Interviewer: The target is acidic phospholipase A2 from Notechis scutatus scutatus: NVAQFDNMIECANYGSRPSWHYMEYGCYCGKEGSGTPVDELDRCCKAHDDCYTEAEKRRCHPKFSAYSWKCGSDGPTCDPETGCKRTVCDCDATAAKCFAKAPFNQANWNIDTETHCQ

The starting binder is a nanobody, numbered sequentially along its chain: QVQLQESGGGLVQPGGSLRLSCAASGFTFSDYNMYWVRQAPEKGLEWVSTISYDGFRKYYKDSVKGRFTVSRDNAKNTLYLQMNSLKPEDAAQYYCARFGVGPDDSTGFFYRGQGTQVTVSS

The predicted pose of the binder on its target:
Amino acid sequence: NVAQFDNMIECANYGSRPSWHYMEYGCYCGKEGSGTPVDELDRCCKAHDDCYTEAEKRRCHPKFSAYSWKCGSDGPTCDPETGCKRTVCDCDATAAKCFAKAPFNQANWNIDTETHCQ
Amino acid sequence: QVQLQESGGGLVQPGGSLRLSCAASGFTFSDYNMYWVRQAPEKGLEWVSTISYDGFRKYYKDSVKGRFTVSRDNAKNTLYLQMNSLKPEDAAQYYCARFGVGPDDSTGFFYRGQGTQVTVSS
């Protein structure tokens, strides 16, 4: 669920950046987006949005369903589960790791999506 | 149902101190990172501080570092903000916040209380 994703983001970056910065970034981070992703981090968010869309097609509820995970030495790790719990956990863990590797460009934070996301 | 109730605001002189509290109910408080945000009149919401779900990681806006201290008591479902050396620019409505899902399926600070007013004047 979204609270677990919030925790995973900080797990992956070892607390170096507050997770809420990733919720108001570019065209895709923190919302359903449109247009061309503005940079690498925004592409991570688009991929996460697409992952959630695919899970929803399979009748999962990615924003609300709880899964089982641990913060490991290499970042977030999903526990051995199957079905929706593992699918959604994999979406979130992949995105959290993607966010940790991508450069954060302050100019792309909190942009006007009506102007920049066509 | 998620409920957040802020308290502890008031009028202080520059250089004064206030301690804000936030009582939480309707969710498992110890599972969530918690946030302090503020809003001055006719301005947008401004992030102030974050504390991780377990209380070990704390983050601050640069302009409040060294003056504000965030803490939490998970046994009492309560979040705190100690504000020292207050400046006129700190005057705002202060909210505690939790992430949630909004009307457009977006993620953001959708769970906030009614806030508590901090006023700094000589």

How does it sit on the target?

Designer: The structures and binding effects here are all computed, and would need confirming by experiment. In CDR1, Asn33 hydrogen-bonds to target Asp6 and Glu10, and Tyr35 to target Asp6 and Ser19. In CDR2, Tyr53 rests on target Asn7, while Arg57 and Tyr59 lie against target Glu10. Binder Trp47, Phe99 and Phe109 gather around target Trp20. Within CDR3, Val101 touches target Val2, Lys63 and Phe64, and Asp105 forms a salt bridge with that lysine.

Interviewer: Does F99R/T107S make this nanobody a weaker binder?

Designer: Yes, it is predicted to be weaker. Binder Phe99 lies against target Asp6, Trp20 and Met23, and Thr107 touches that methionine too. The mutant has no reliable pose, so lost nonpolar packing is only a possible explanation.

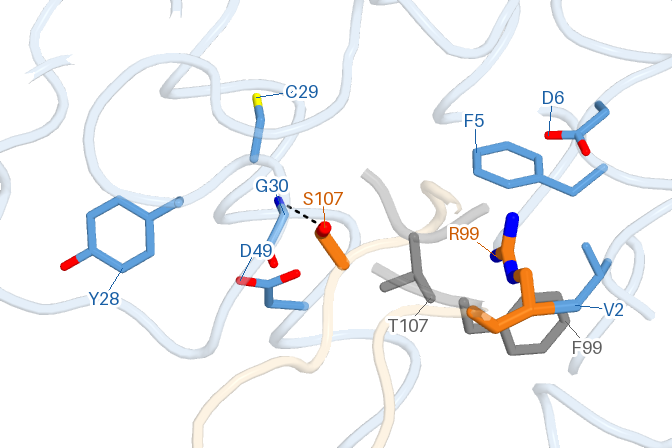
F99R/T107S near target Phe5, Asp6 and Gly30, with the old binder overlaid on the new pose, old side chains gray, new ones orange and target residues blue. Dashes in these pictures mark polar contacts in a single prediction; only those that persist from model to model count as bonds in the text.

Interviewer: Does T50I/Y59Q improve complementarity at the interface?

Designer: No, predicted binding is about unchanged. Binder Thr50 only grazes target Pro18, while Tyr59 rests on target Glu10 and Gly15. The mutant's placement is uncertain, so this is weak evidence that either position tolerates change.

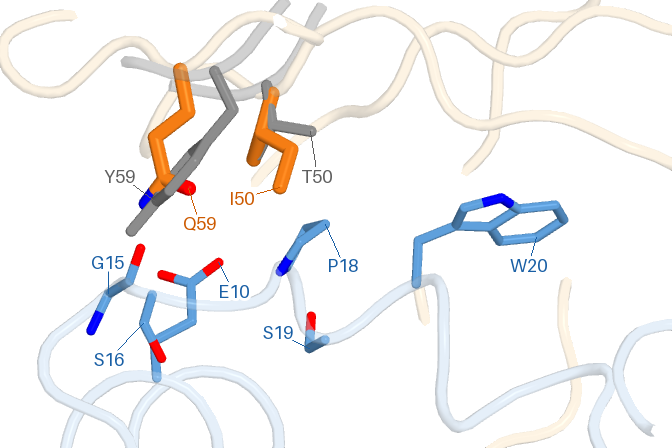
T50I/Y59Q beside target Glu10, Gly15 and Pro18.

Interviewer: What would you anticipate from V101F/D105P?

Designer: Essentially no change in predicted binding. Binder Phe101 keeps contact with target Val2 and Lys63 but loses Phe64. Pro105 gives up the salt bridge to target Lys63, yet also removes a negative charge near target Glu32 and Glu56, so those effects may cancel.

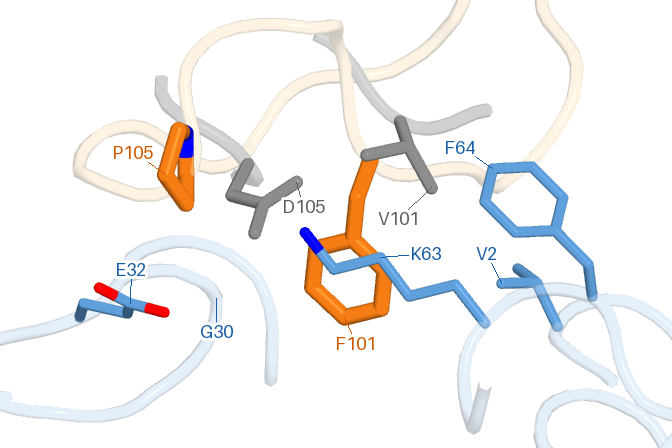
V101F/D105P with target Val2, Glu32, Lys63 and Phe64.

Interviewer: F99R/S106D would impair recognition of the target. True?

Designer: True, according to the prediction. Binder Ser106 only brushes target Gly30 and Lys63, while Phe99 is well engaged. Both become charged, and without a dependable pose I cannot separate their effects.

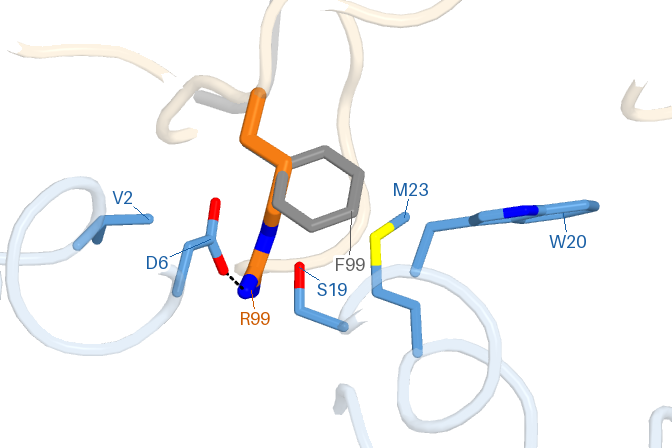
F99R among target Asp6, Trp20 and Met23.

Interviewer: Does D105P alone weaken the binder?

Designer: No, modelled binding is about the same. Binder Pro105 keeps a backbone hydrogen bond to target Lys63, while the salt bridge and the nearby repulsion both disappear, again suggesting an even trade. The starting design remains the baseline.

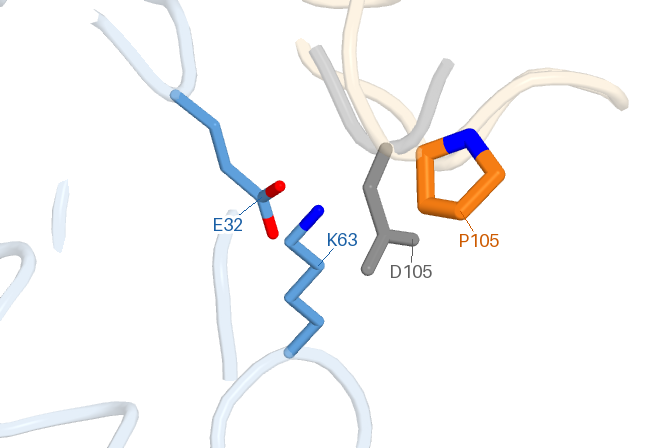
D105P beside target Glu32 and Lys63.

Interviewer: Does T107H improve the fit to the target?

Designer: Yes, predicted binding improves slightly, making this the baseline. Binder Thr107 touches target Met23 and shares a backbone hydrogen bond with Gly30; the larger histidine lies against target Glu32 and Lys63 instead. The whole pose shifts, bringing binder Phe99 onto target Phe5 and binder Leu45 onto target Trp109, so the benefit may not be local.

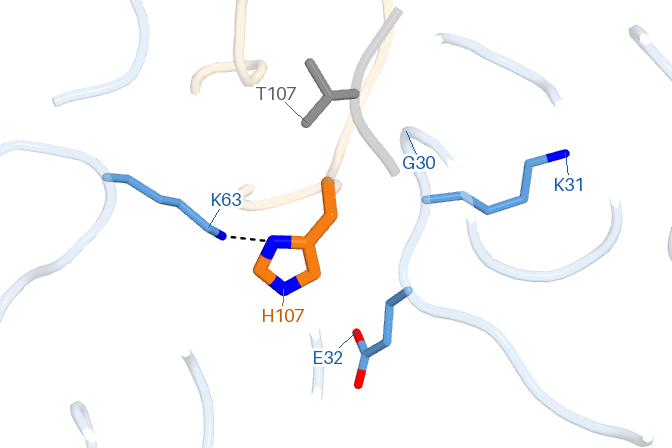
T107H near target Gly30, Glu32 and Lys63, with the old binder overlaid on the new pose.

Interviewer: If you tried Y35L/A97L, what would you expect?

Designer: A large decline in predicted binding. Binder Tyr35 hydrogen-bonds to target Asp6 and Ser19 and leans on Trp20, and leucine has neither its hydroxyl nor its ring. Binder Ala97 has no steady target contact, but enlarging it could disturb the base of CDR3. No reliable pose emerges to distinguish these explanations.

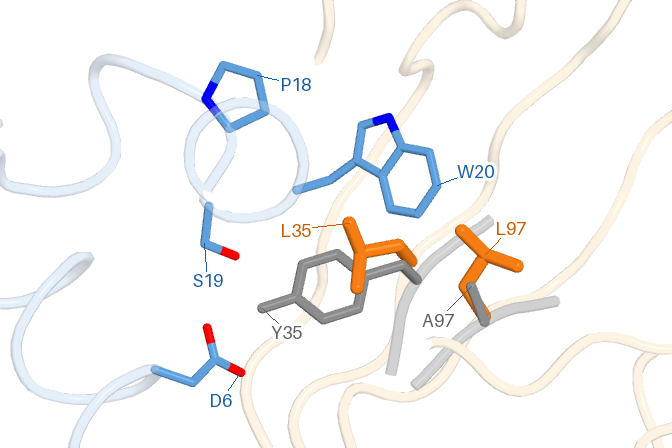
Y35L/A97L with target Asp6, Ser19 and Trp20.

Interviewer: Y53T would impair recognition. True?

Designer: True, recognition is predicted to suffer. Binder Tyr53 rests against target Asn7, which the much shorter threonine may fail to reach, though the mutant cannot be placed with confidence.

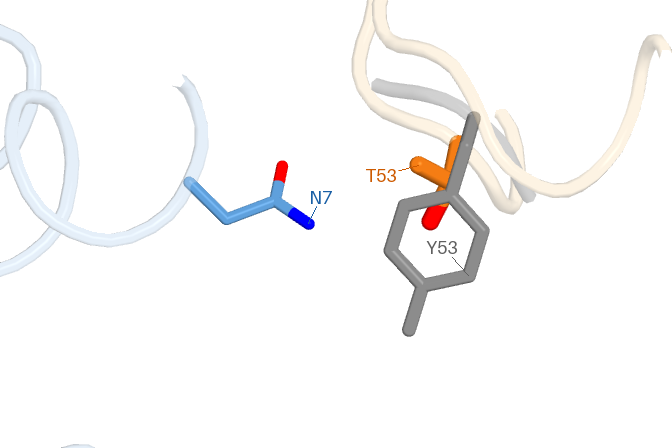
Y53T beside target Asn7.

Interviewer: Does D104G/D105P make it a weaker binder?

Designer: No, a stronger one in the prediction, and both mutations join the baseline. Binder Asp104 has no lasting contact, whereas Gly104 and nearby Gly102 both form backbone hydrogen bonds to target Lys63. Pro105 loses the salt bridge and only skims the target. Flexible glycine beside rigid proline may reshape the loop, and shedding negative charge may suit this acidic surface. D105P alone is neutral in the starting design, but D104G is not tested separately.

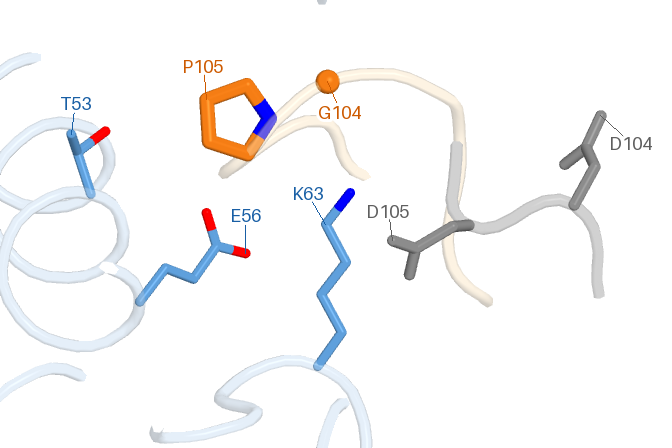
D104G/D105P near target Thr53, Glu56 and Lys63, with the old binder overlaid on the new pose.

Interviewer: Does G100P/S106D improve complementarity?

Designer: No, computed binding worsens greatly. Binder Gly100 just grazes target Val2, while Ser106 now sits against target Asp49 and Tyr52. Proline could restrict the loop, and aspartate could be repelled by Asp49, but there is no trustworthy pose to support either idea.

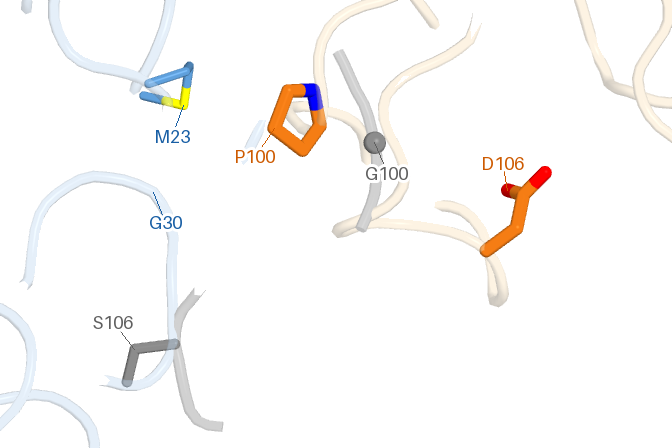
G100P/S106D near target Met23 and Gly30, with the old binder overlaid on the new pose.

Interviewer: What outcome would you anticipate for G102I/F110M?

Designer: A large predicted decline. Binder Gly102 bonds through its backbone to target Lys63, and Phe110 covers target Trp20 and Met23. Branched isoleucine might distort the turn, and methionine removes an aromatic face. With the mutant's pose unresolved, either or both could be responsible.

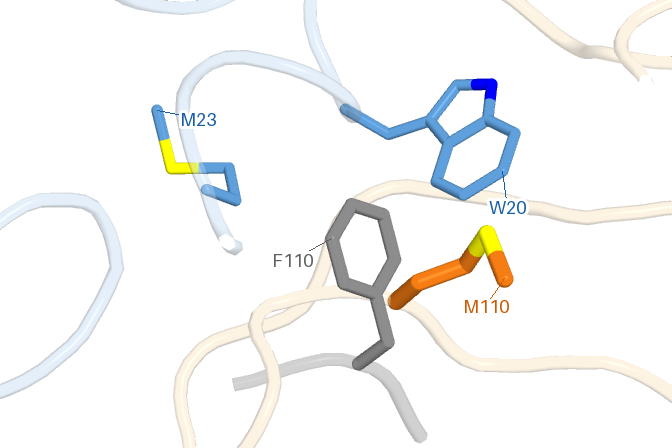
F110M beside target Trp20 and Met23.

Interviewer: F99R on its own would impair recognition. True?

Designer: True, predicted binding weakens. Binder Arg99 gains a salt bridge with target Asp6 but loses the phenylalanine's contacts with target Val2 and Phe5. The pose shifts, separating binder Tyr32, Trp47 and Tyr53 from target Ala3, Trp20 and Asn7, respectively. Accommodating a long, charged side chain apparently costs more than the salt bridge returns.

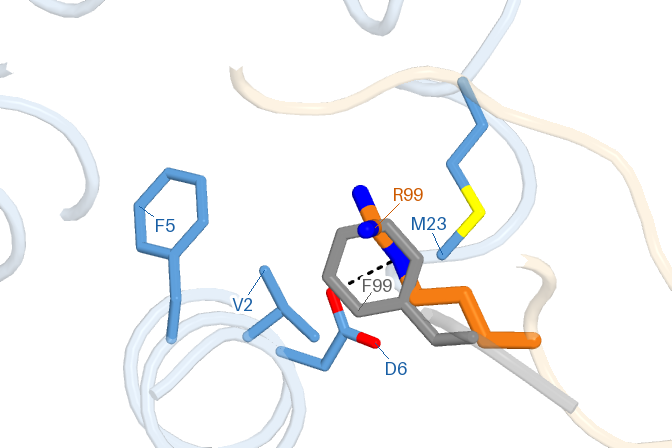
F99R with target Val2, Phe5, Asp6 and Met23.

Interviewer: Does H107Y weaken binding?

Designer: No, computed binding holds steady, and histidine stays. In this baseline, binder His107 touches target Gly30 and Lys31. Tyrosine reaches target Phe5 and His48 and hydrogen-bonds to the backbone of Tyr22 and Gly30. However, binder Trp47 loses target Trp20 and binder Phe99 loses target Phe5, which may offset those gains.

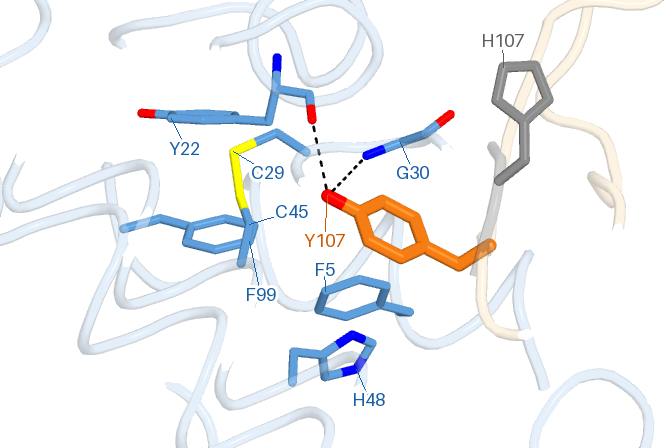
H107Y near target Phe5, Tyr22, Gly30 and His48, with the old binder overlaid on the new pose.

Interviewer: Does F99P/V101F improve complementarity?

Designer: Yes, predicted binding improves, and this becomes the baseline. Binder Pro99 keeps only target Asp6, giving up Val2, Phe5 and Met23. Binder Phe101 still touches target Val2 and Lys63 and swaps Phe64 for Tyr52. The contacts alone do not explain the gain; proline may help hold CDR3 in a suitable shape.

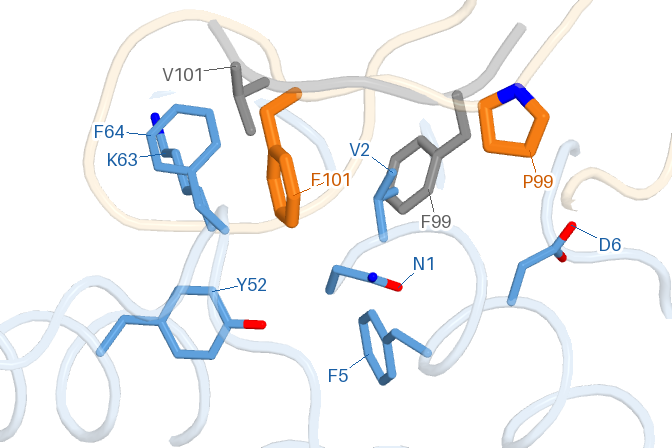
F99P/V101F among target Val2, Asp6, Tyr52 and Lys63.

Interviewer: If you tried F110G, what would you expect?

Designer: A decline in modelled binding. Binder Phe110 lies against target Trp20 and Met23, whereas glycine scarcely reaches the methionine. New contacts appear elsewhere, but they seem not to compensate for losing the ring from this hydrophobic patch.

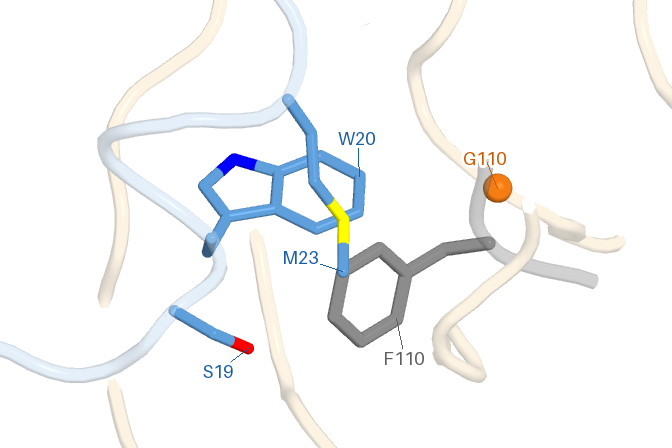
F110G beside target Ser19, Trp20 and Met23.

Interviewer: S106D alone would impair recognition. True?

Designer: True, by prediction. Binder Ser106 hydrogen-bonds to target Asp49. Aspartate finds hydrogen bonds to target His48 and Tyr52, but brings its negative charge close to target Asp49 and Asp92. That repulsion probably outweighs the new bonds.

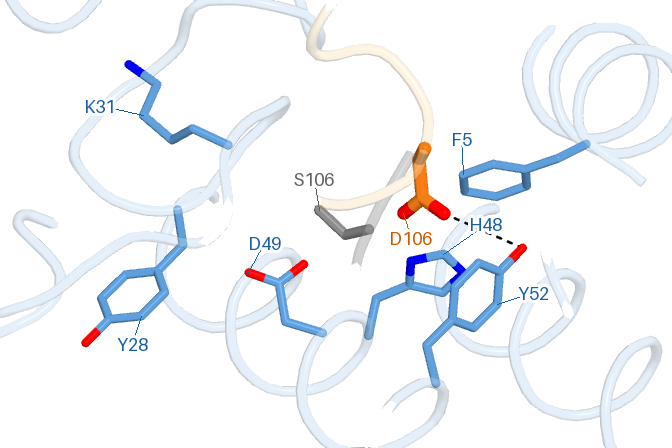
S106D among target Phe5, His48, Asp49 and Tyr52.

Interviewer: Does the reversion F101V make it a weaker binder?

Designer: No, predicted binding is about unchanged, so the baseline keeps Phe101. Valine retains target Val2 and trades Tyr52 and Lys63 for Phe64. Since binder Pro99 remains in this mutant, the benefit of F99P/V101F probably comes mainly from the proline.

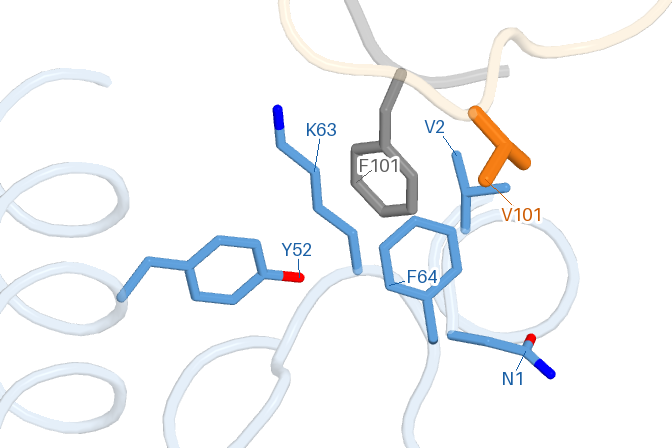
F101V with target Val2, Tyr52, Lys63 and Phe64.

Interviewer: Which design comes out best overall?

Designer: The one carrying F99P/V101F/D104G/D105P/T107H: QVQLQESGGGLVQPGGSLRLSCAASGFTFSDYNMYWVRQAPEKGLEWVSTISYDGFRKYYKDSVKGRFTVSRDNAKNTLYLQMNSLKPEDAAQYYCARPGFGPGPSHGFFYRGQGTQVTVSS

It is predicted to bind far better than the start, with moderate confidence in the modelled interface. In that model, binder Pro105 rests on target Asp49, while His107 lies against target Phe5 and Cys45 and hydrogen-bonds to the backbone of Gly30.

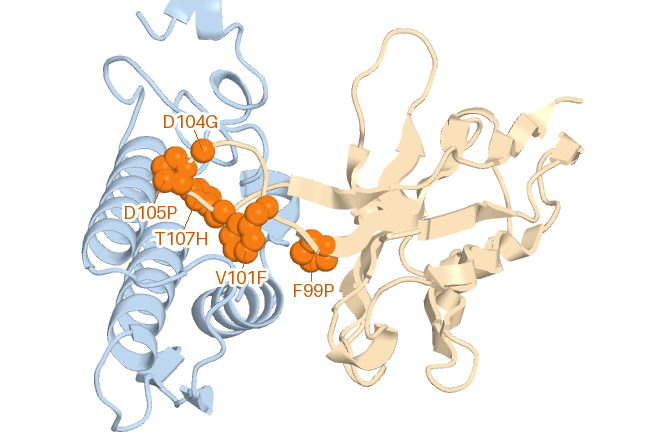
The whole final complex, with the target pale blue, the binder pale orange and side chains that differ from the start as orange spheres.

Interviewer: So what does this target want from a binder?

Designer: The predictions favor hydrophobic cover for target Trp20, supplied by binder Val37, Leu45, Trp47 and Phe110, whose ring also reaches target Met23. They favor keeping binder Tyr35 for hydrogen bonds to target Asp6 and Ser19, and Tyr53 against target Asn7. Binder Asn33, Arg57 and Tyr59 add polar contacts along the target's first helix, though their individual importance is untested.

In CDR3, they favor proline at 99, glycines at 102 and 104 offering backbone to target Lys63, and a small, neutral serine at 106 facing target Asp49. Proline at 105 is favored together with Gly104. Position 101 accepts valine or phenylalanine, and 107 accepts histidine or tyrosine.

They disfavor arginine at binder position 99, aspartate at 106, and stripping the rings from 53 or 110. The pairs Y35L/A97L, G100P/S106D and G102I/F110M carry the largest predicted penalties. Overall, the predictions favor a well-shaped CDR3 tip with little charge, even where a charged side chain could add a salt bridge or hydrogen bond.